The target is the large ribosomal subunit protein eL31 (rpl31e) from Aeropyrum pernix.

Target sequence: MPSEGTWVYVVNLRRVYWGRRTRRAIRAVRMVREFVRRHTKADEVVIDNELNNYIWSRSREKPPARVKIIVSIREEEPEEGGERIRKAVVRLAGRKLRPGRYKG

Starting antibody Fv, with heavy (HC) and light (LC) chains each numbered sequentially: VH: QVQLQQSGPRLVRPSQTLSLTCAISGDSVSSDSAAWSWIRQSPSRGLEWLGRTYYREKWYNDYAVSVKSRITVNPDTSRNQFTLQLNSVTPEDTALYYCARLDYQSFGIYFDYWGQGTLVTVSS VL: QSALTQPASVSGSPGQSITISCTGTSSDVGHWDYVTWYQQHPDKAPKVLLYYVSNKPSGVSSRFSGSKSGNTASLTISGLQAEDQADYHCSSYTYSSTWVFGGGTKLTVL

The two are predicted to dock like this:
Amino acid sequence: MPSEGTWVYVVNLRRVYWGRRTRRAIRAVRMVREFVRRHTKADEVVIDNELNNYIWSRSREKPPARVKIIVSIREEEPEEGGERIRKAVVRLAGRKLRPGRYKG
Amino acid sequence: QVQLQQSGPRLVRPSQTLSLTCAISGDSVSSDSAAWSWIRQSPSRGLEWLGRTYYREKWYNDYAVSVKSRITVNPDTSRNQFTLQLNSVTPEDTALYYCARLDYQSFGIYFDYWGQGTLVTVSS
Amino acid sequence: QSALTQPASVSGSPGQSITISCTGTSSDVGHWDYVTWYQQHPDKAPKVLLYYVSNKPSGVSSRFSGSKSGNTASLTISGLQAEDQADYHCSSYTYSSTWVFGGGTKLTVL
């Protein structure tokens, strides 16, 4: 995985329906976060409010089965001068955007 | 071609509610590819985003912290428009008010179509 | 006070290049790459010049270019022309899913 850049992915969330109904949306957001960590090796994953709202849109028990996301990866230096961290910033993608690499 | 046409009073007294309407042609207020925002402009503060309404299987709103306690942005699907209501206005709310579309179809998220602007004066 | 810092004014002669800066923080310009530049002529609504730091919508002159480094974005106008005389605003999406704007820069073409 390149160190910085922007990608569009489709995340399959159907597995959240195998667990408890009342936790499905929470698990869906967790699944997106883990997907991004796994595919980008990010140290920190930030989920945009619109993406979170979309996952919860019908109810906590009925998250969407798939979600298209835009992931932007940047390495940042903390103000204290520590090691650079790899940060992923994730938002909901428009339906017409195709998966793939877009920048970087 | 998307066009946004604003309407509403230009003079509002302090403590009253400022109400503006933005009519949409060439797109739908309920489009899941867009969001509908209000932005105001004053000499002292420049451009200032106030809030948005958008439809993603249900209606959502997001508001700027500075006005969150006083603002409501509502869609009207039957008339294909959306409104701004700002309660308890003061002279600090005097500004040129714009409605604008936020485009989600492009890769960037920016305001691609703007209304013509409505100068609202809050004064006794 | 605007959240993003821009110079209040900039001037240049026809044919010159000028650069307008837009400085924010790690919570906005440094957080996302959703930096947009708007041009605003008197009595007109803002018009998009650049989005996502450097992308141009259809119909925007190649004379406009953008870049970003750290918490500062820049708009460069090359081959300055009289019609470029306008106000220029930068904006950024924030980590809180809101938008912030610069105070605007008045460009005067001498």

All structures and effects here are computed rather than measured, with each effect based on how a prediction model scores the interface.

The first mutant, HC Q105Y in CDR-H3, reduces predicted binding, so the starting design remains the baseline. The glutamine only grazes target Lys96 and Leu97, whereas the tyrosine rests against Lys96. Elsewhere, hydrogen bonds to target Asn53 and Lys87 disappear. Making room for the ring may shift the antibody at a cost greater than the new packing repays.

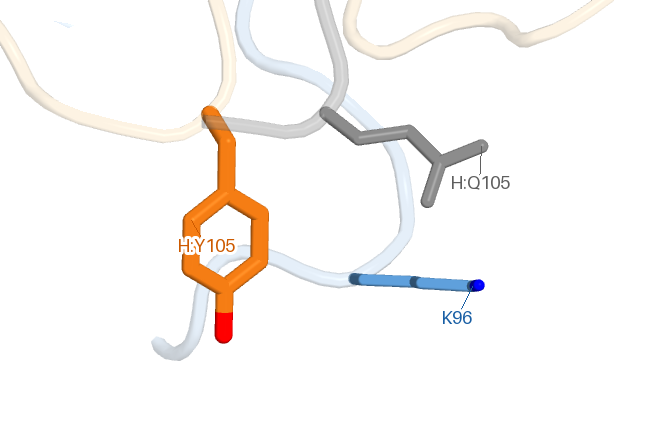
HC Q105Y beside target Lys96, with the old side chain in gray, the new one in orange and the target in blue. Dashes in these pictures mark polar contacts in a single prediction; only those that persist from model to model count as bonds in the text.

HC I109D, also in CDR-H3, leaves predicted binding unchanged and is not kept. Isoleucine lies against target Arg91, and aspartate replaces that packing with a salt bridge. Meanwhile, the backbone of HC Phe107 loses its hydrogen bond to the same arginine. A charged group must shed water to enter an interface, which may help explain why the exchange only breaks even.

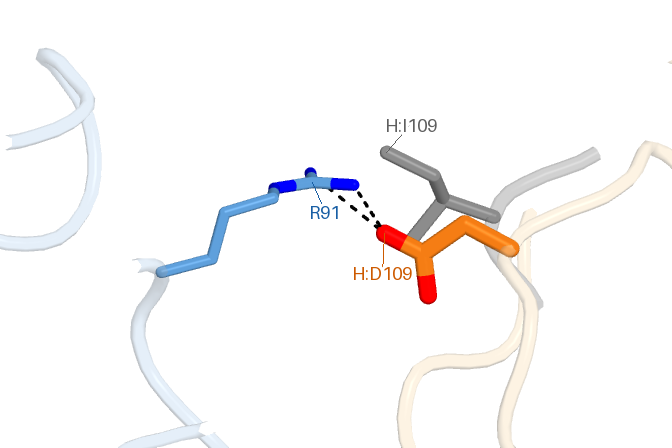
HC I109D beside target Arg91.

HC I109W improves predicted binding and becomes the baseline. Like isoleucine, tryptophan packs against target Arg91, but its broad aromatic face suits the flat, positively charged end of an arginine. A cation–π interaction is therefore a plausible reason for the gain. HC Arg52 also acquires a salt bridge to target Glu50, although some hydrogen bonds elsewhere are lost.

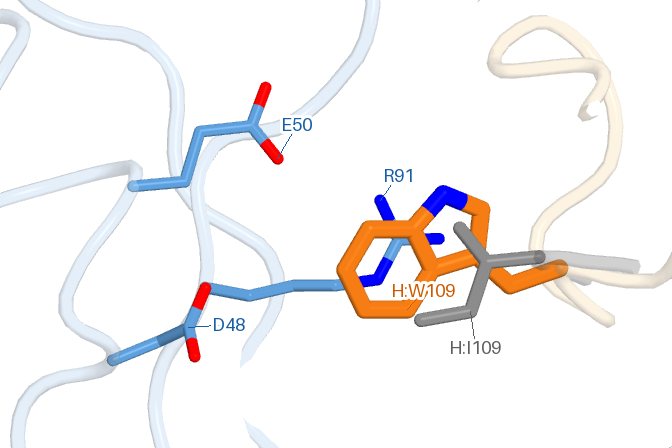
HC I109W with target Asp48, Glu50 and Arg91.

With LC S54P in CDR-L2, predicted binding is about the same, and serine stays. The serine hydrogen-bonds to target Lys103, while proline, which has no hydroxyl, hardly reaches it. That bond appears to be worth little, perhaps because water can satisfy the lysine equally well.

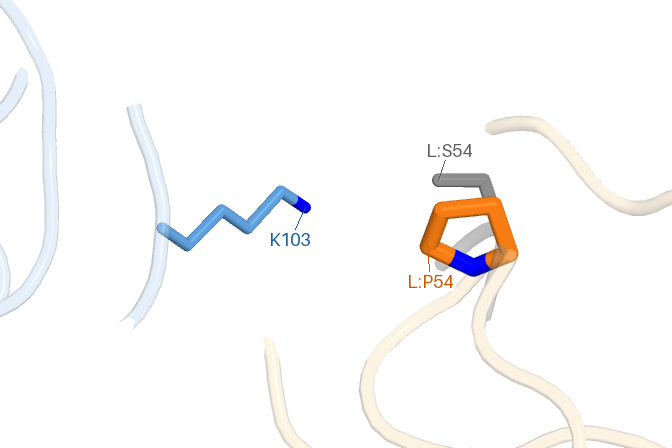
LC S54P beside target Lys103.

HC K58N, in CDR-H2, ties with the baseline in silico and is set aside. The lysine makes only glancing contact with target Ser57, and asparagine forms a hydrogen bond to that residue's backbone. However, the salt bridge between HC Arg52 and target Glu50 is lost, so the changes may cancel.

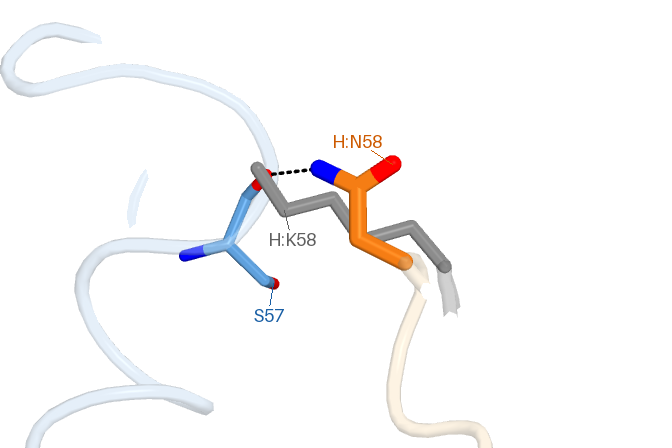
HC K58N beside target Ser57.

LC H31E, in CDR-L1, brings neither a predicted gain nor a loss, and the baseline holds. Histidine sits against target Val46. Glutamate gives up that contact for a salt bridge with target Lys87, while keeping the backbone hydrogen bond to target Arg74. As at HC position 109, pairing opposite charges is not enough.

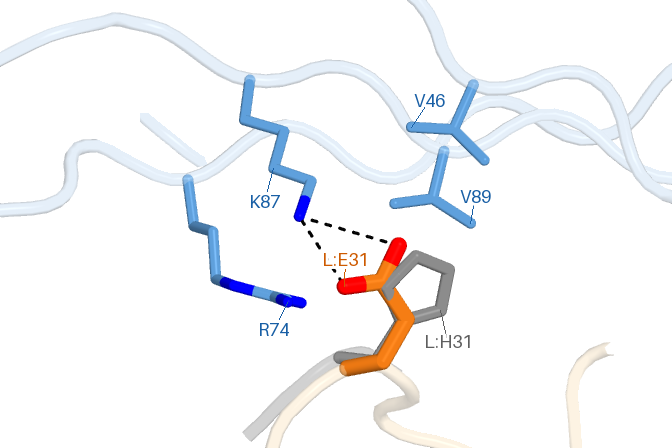
LC H31E with target Val46, Arg74, Lys87 and Val89.

LC H31G outperforms the baseline in silico and is carried forward with HC I109W. Glycine also gives up the packing on target Val46 and keeps the backbone bond to target Arg74. New hydrogen bonds join LC Tyr95 to target Lys87 and HC Tyr54 to target Asn53. The useful part of this position seems to be its backbone, and removing the side chain may let the neighboring loops settle more comfortably.

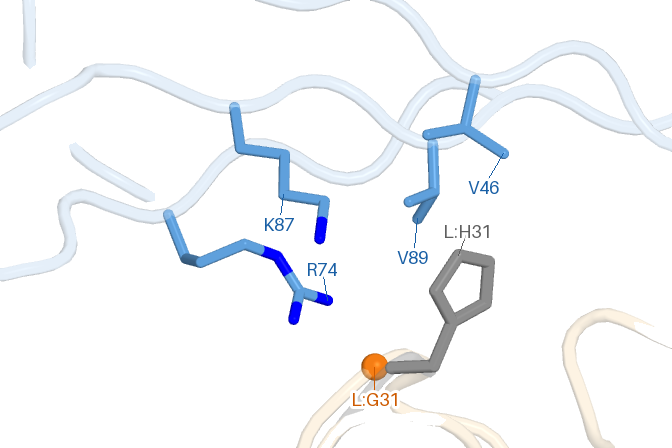
LC H31G with target Val46, Arg74, Lys87 and Val89.

For HC Q105S, predicted binding is unchanged, so glutamine remains. Both side chains merely brush target Lys96 and Leu97. A few contacts appear elsewhere, including a salt bridge from HC Glu57 to target Arg58, without evident benefit. Shortening this neutral polar residue seems to leave the position as loosely engaged as before.

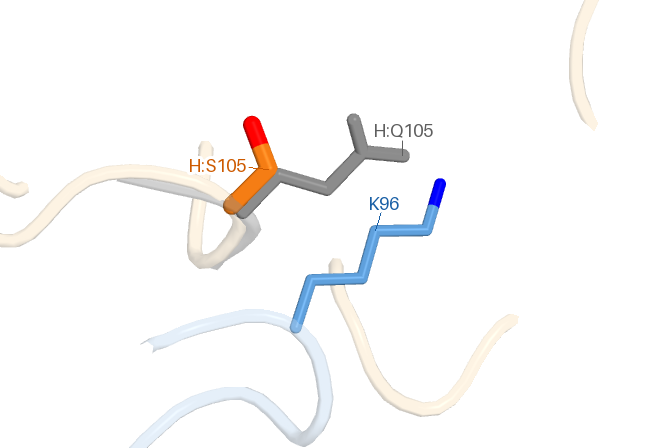
HC Q105S beside target Lys96.

HC S106W, one step along CDR-H3, is inferior by the score and is dropped. Serine scarcely contacts target Arg91 and Leu97, whereas tryptophan packs against Leu97. Other contacts form too, and only the packing of LC Tyr52 on target Thr6 is lost. The contacts do not readily explain the result, though so large a residue may strain the loop.

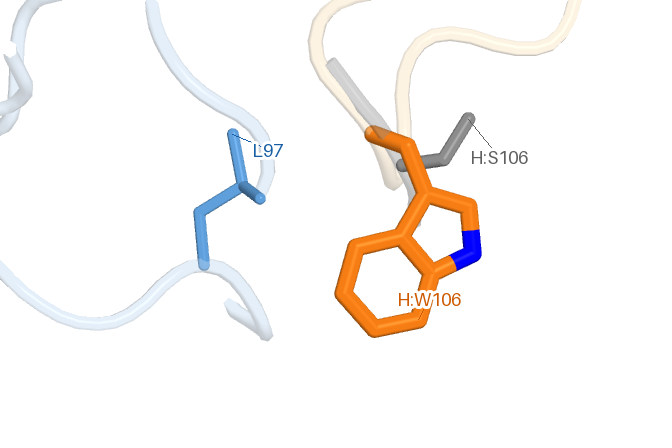
HC S106W beside target Leu97.

LC G31V gives a predicted loss, and the baseline keeps glycine. The backbone bond to target Arg74 survives, but the hydrogen bonds to target Lys87 and Asn53 that arrived with glycine vanish, as does the bond from the HC Phe107 backbone to target Arg91. Valine branches close to the main chain and restricts its shape. Since histidine and glutamate also trail glycine, the loop probably benefits from free space or backbone flexibility here.

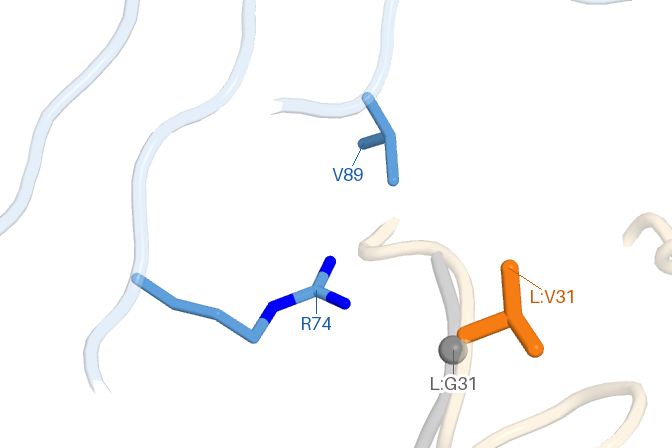
LC G31V with target Arg74 and Val89.

With HC Q105D, predicted binding is slightly stronger, and the edit joins the baseline. Where glutamine only skims target Lys96 and Leu97, aspartate packs against target Gly94 and Lys96 and hydrogen-bonds to the backbone of target Arg95 and Lys96. A carboxylate is a good acceptor for backbone NH groups and complements this basic loop, which may explain its edge over glutamine, serine and tyrosine. Losses elsewhere, including the salt bridge from HC Arg52 to target Glu50, may keep the gain small.

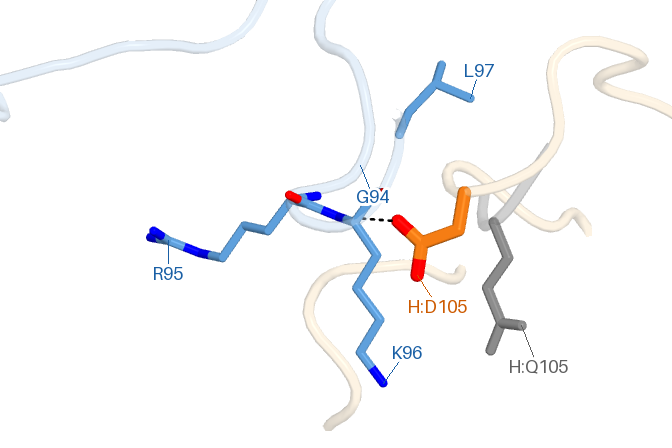
HC Q105D with target Gly94, Arg95, Lys96 and Leu97.

HC E57S, in CDR-H2, is level with the baseline by the score and is not adopted. Glutamate lies across target Tyr54, Ser57 and Arg58, at the end of a helix. The shorter serine retains only the contact with target Ser57 but adds a hydrogen bond to it, apparently an even trade.

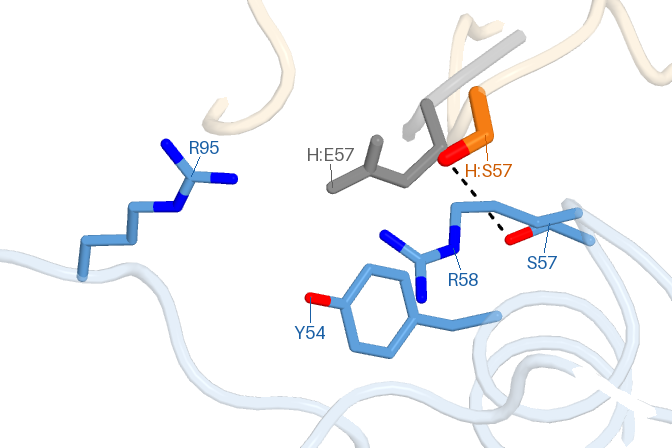
HC E57S with target Tyr54, Ser57, Arg58 and Arg95.

HC Y104I, in CDR-H3, makes no appreciable difference to predicted binding, and tyrosine is retained. The tyrosine packs against and hydrogen-bonds to target Glu50, and its backbone bonds to that of target Gly94. Isoleucine loses these interactions and only grazes target Gly94 and Leu97. HC Arg52 and HC Tyr54 form new polar contacts with Glu50, which suggests that other antibody residues can compensate.

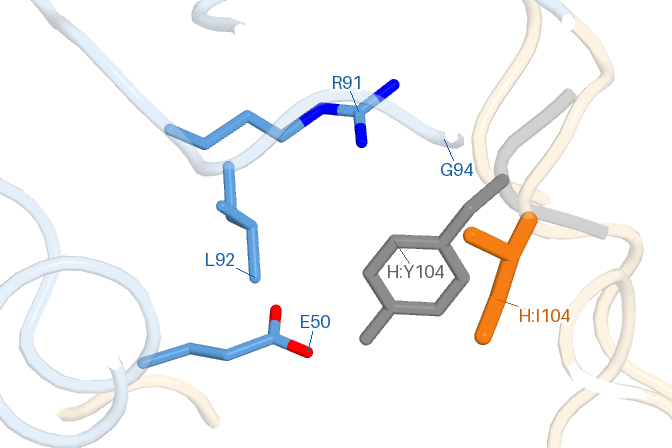
HC Y104I with target Glu50, Arg91, Leu92 and Gly94.

HC F107H, in the same loop, matches the baseline in silico and is not carried forward. Phenylalanine nestles against target Thr6, Ile70 and Tyr102. The smaller, more polar histidine loses Ile70 but holds the other two, so a flat ring of either kind may be sufficient.

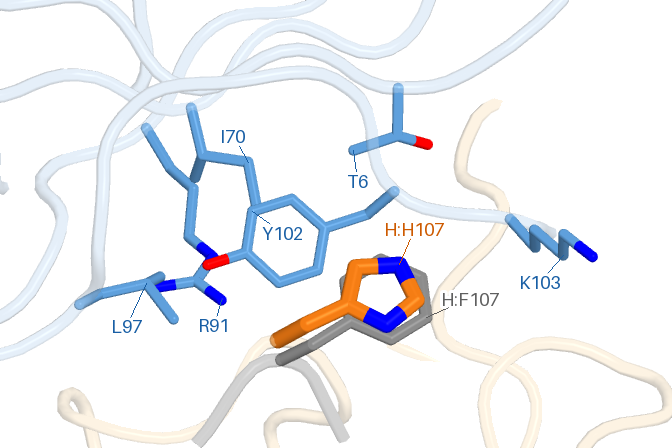
HC F107H with target Thr6, Ile70, Arg91, Leu97, Tyr102 and Lys103.

The best design overall is HC Q105D + HC I109W + LC H31G. Its predicted binding is far stronger than that of the start, and its interface is modelled with confidence.

Final sequence: VH: QVQLQQSGPRLVRPSQTLSLTCAISGDSVSSDSAAWSWIRQSPSRGLEWLGRTYYREKWYNDYAVSVKSRITVNPDTSRNQFTLQLNSVTPEDTALYYCARLDYDSFGWYFDYWGQGTLVTVSS VL: QSALTQPASVSGSPGQSITISCTGTSSDVGGWDYVTWYQQHPDKAPKVLLYYVSNKPSGVSSRFSGSKSGNTASLTISGLQAEDQADYHCSSYTYSSTWVFGGGTKLTVL

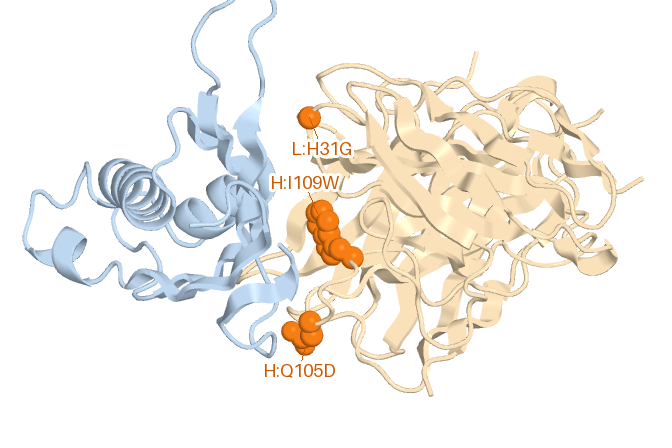
The whole final complex, with the target in pale blue, the antibody in pale orange and the side chains that differ from the start as orange spheres.

Against this target, the predictions favor aromatic packing around target Arg91, supplied by HC Trp109, LC Trp32 and LC Tyr34. They favor glycine at LC position 31, whose backbone meets target Arg74, and more modestly aspartate at HC position 105, facing the backbone of target Arg95 and Lys96. At HC position 107, either phenylalanine or histidine can cover target Thr6 and Tyr102.

The modelled interface also includes salt bridges from HC Asp32 to target Arg95, HC Arg56 to target Glu50 and LC Asp33 to target Arg74, along with hydrogen bonds from LC Tyr93 and LC Ser97 to target Asp48, although no mutant tests these positions directly. HC positions 57, 58 and 104 and LC position 54 each tolerate the one replacement tried.

The predictions disfavor bulky aromatics at HC positions 105 and 106, as well as giving up the glycine at LC position 31. They show no net reward for acidic residues that simply trade existing packing for a salt bridge to target Arg91 or Lys87.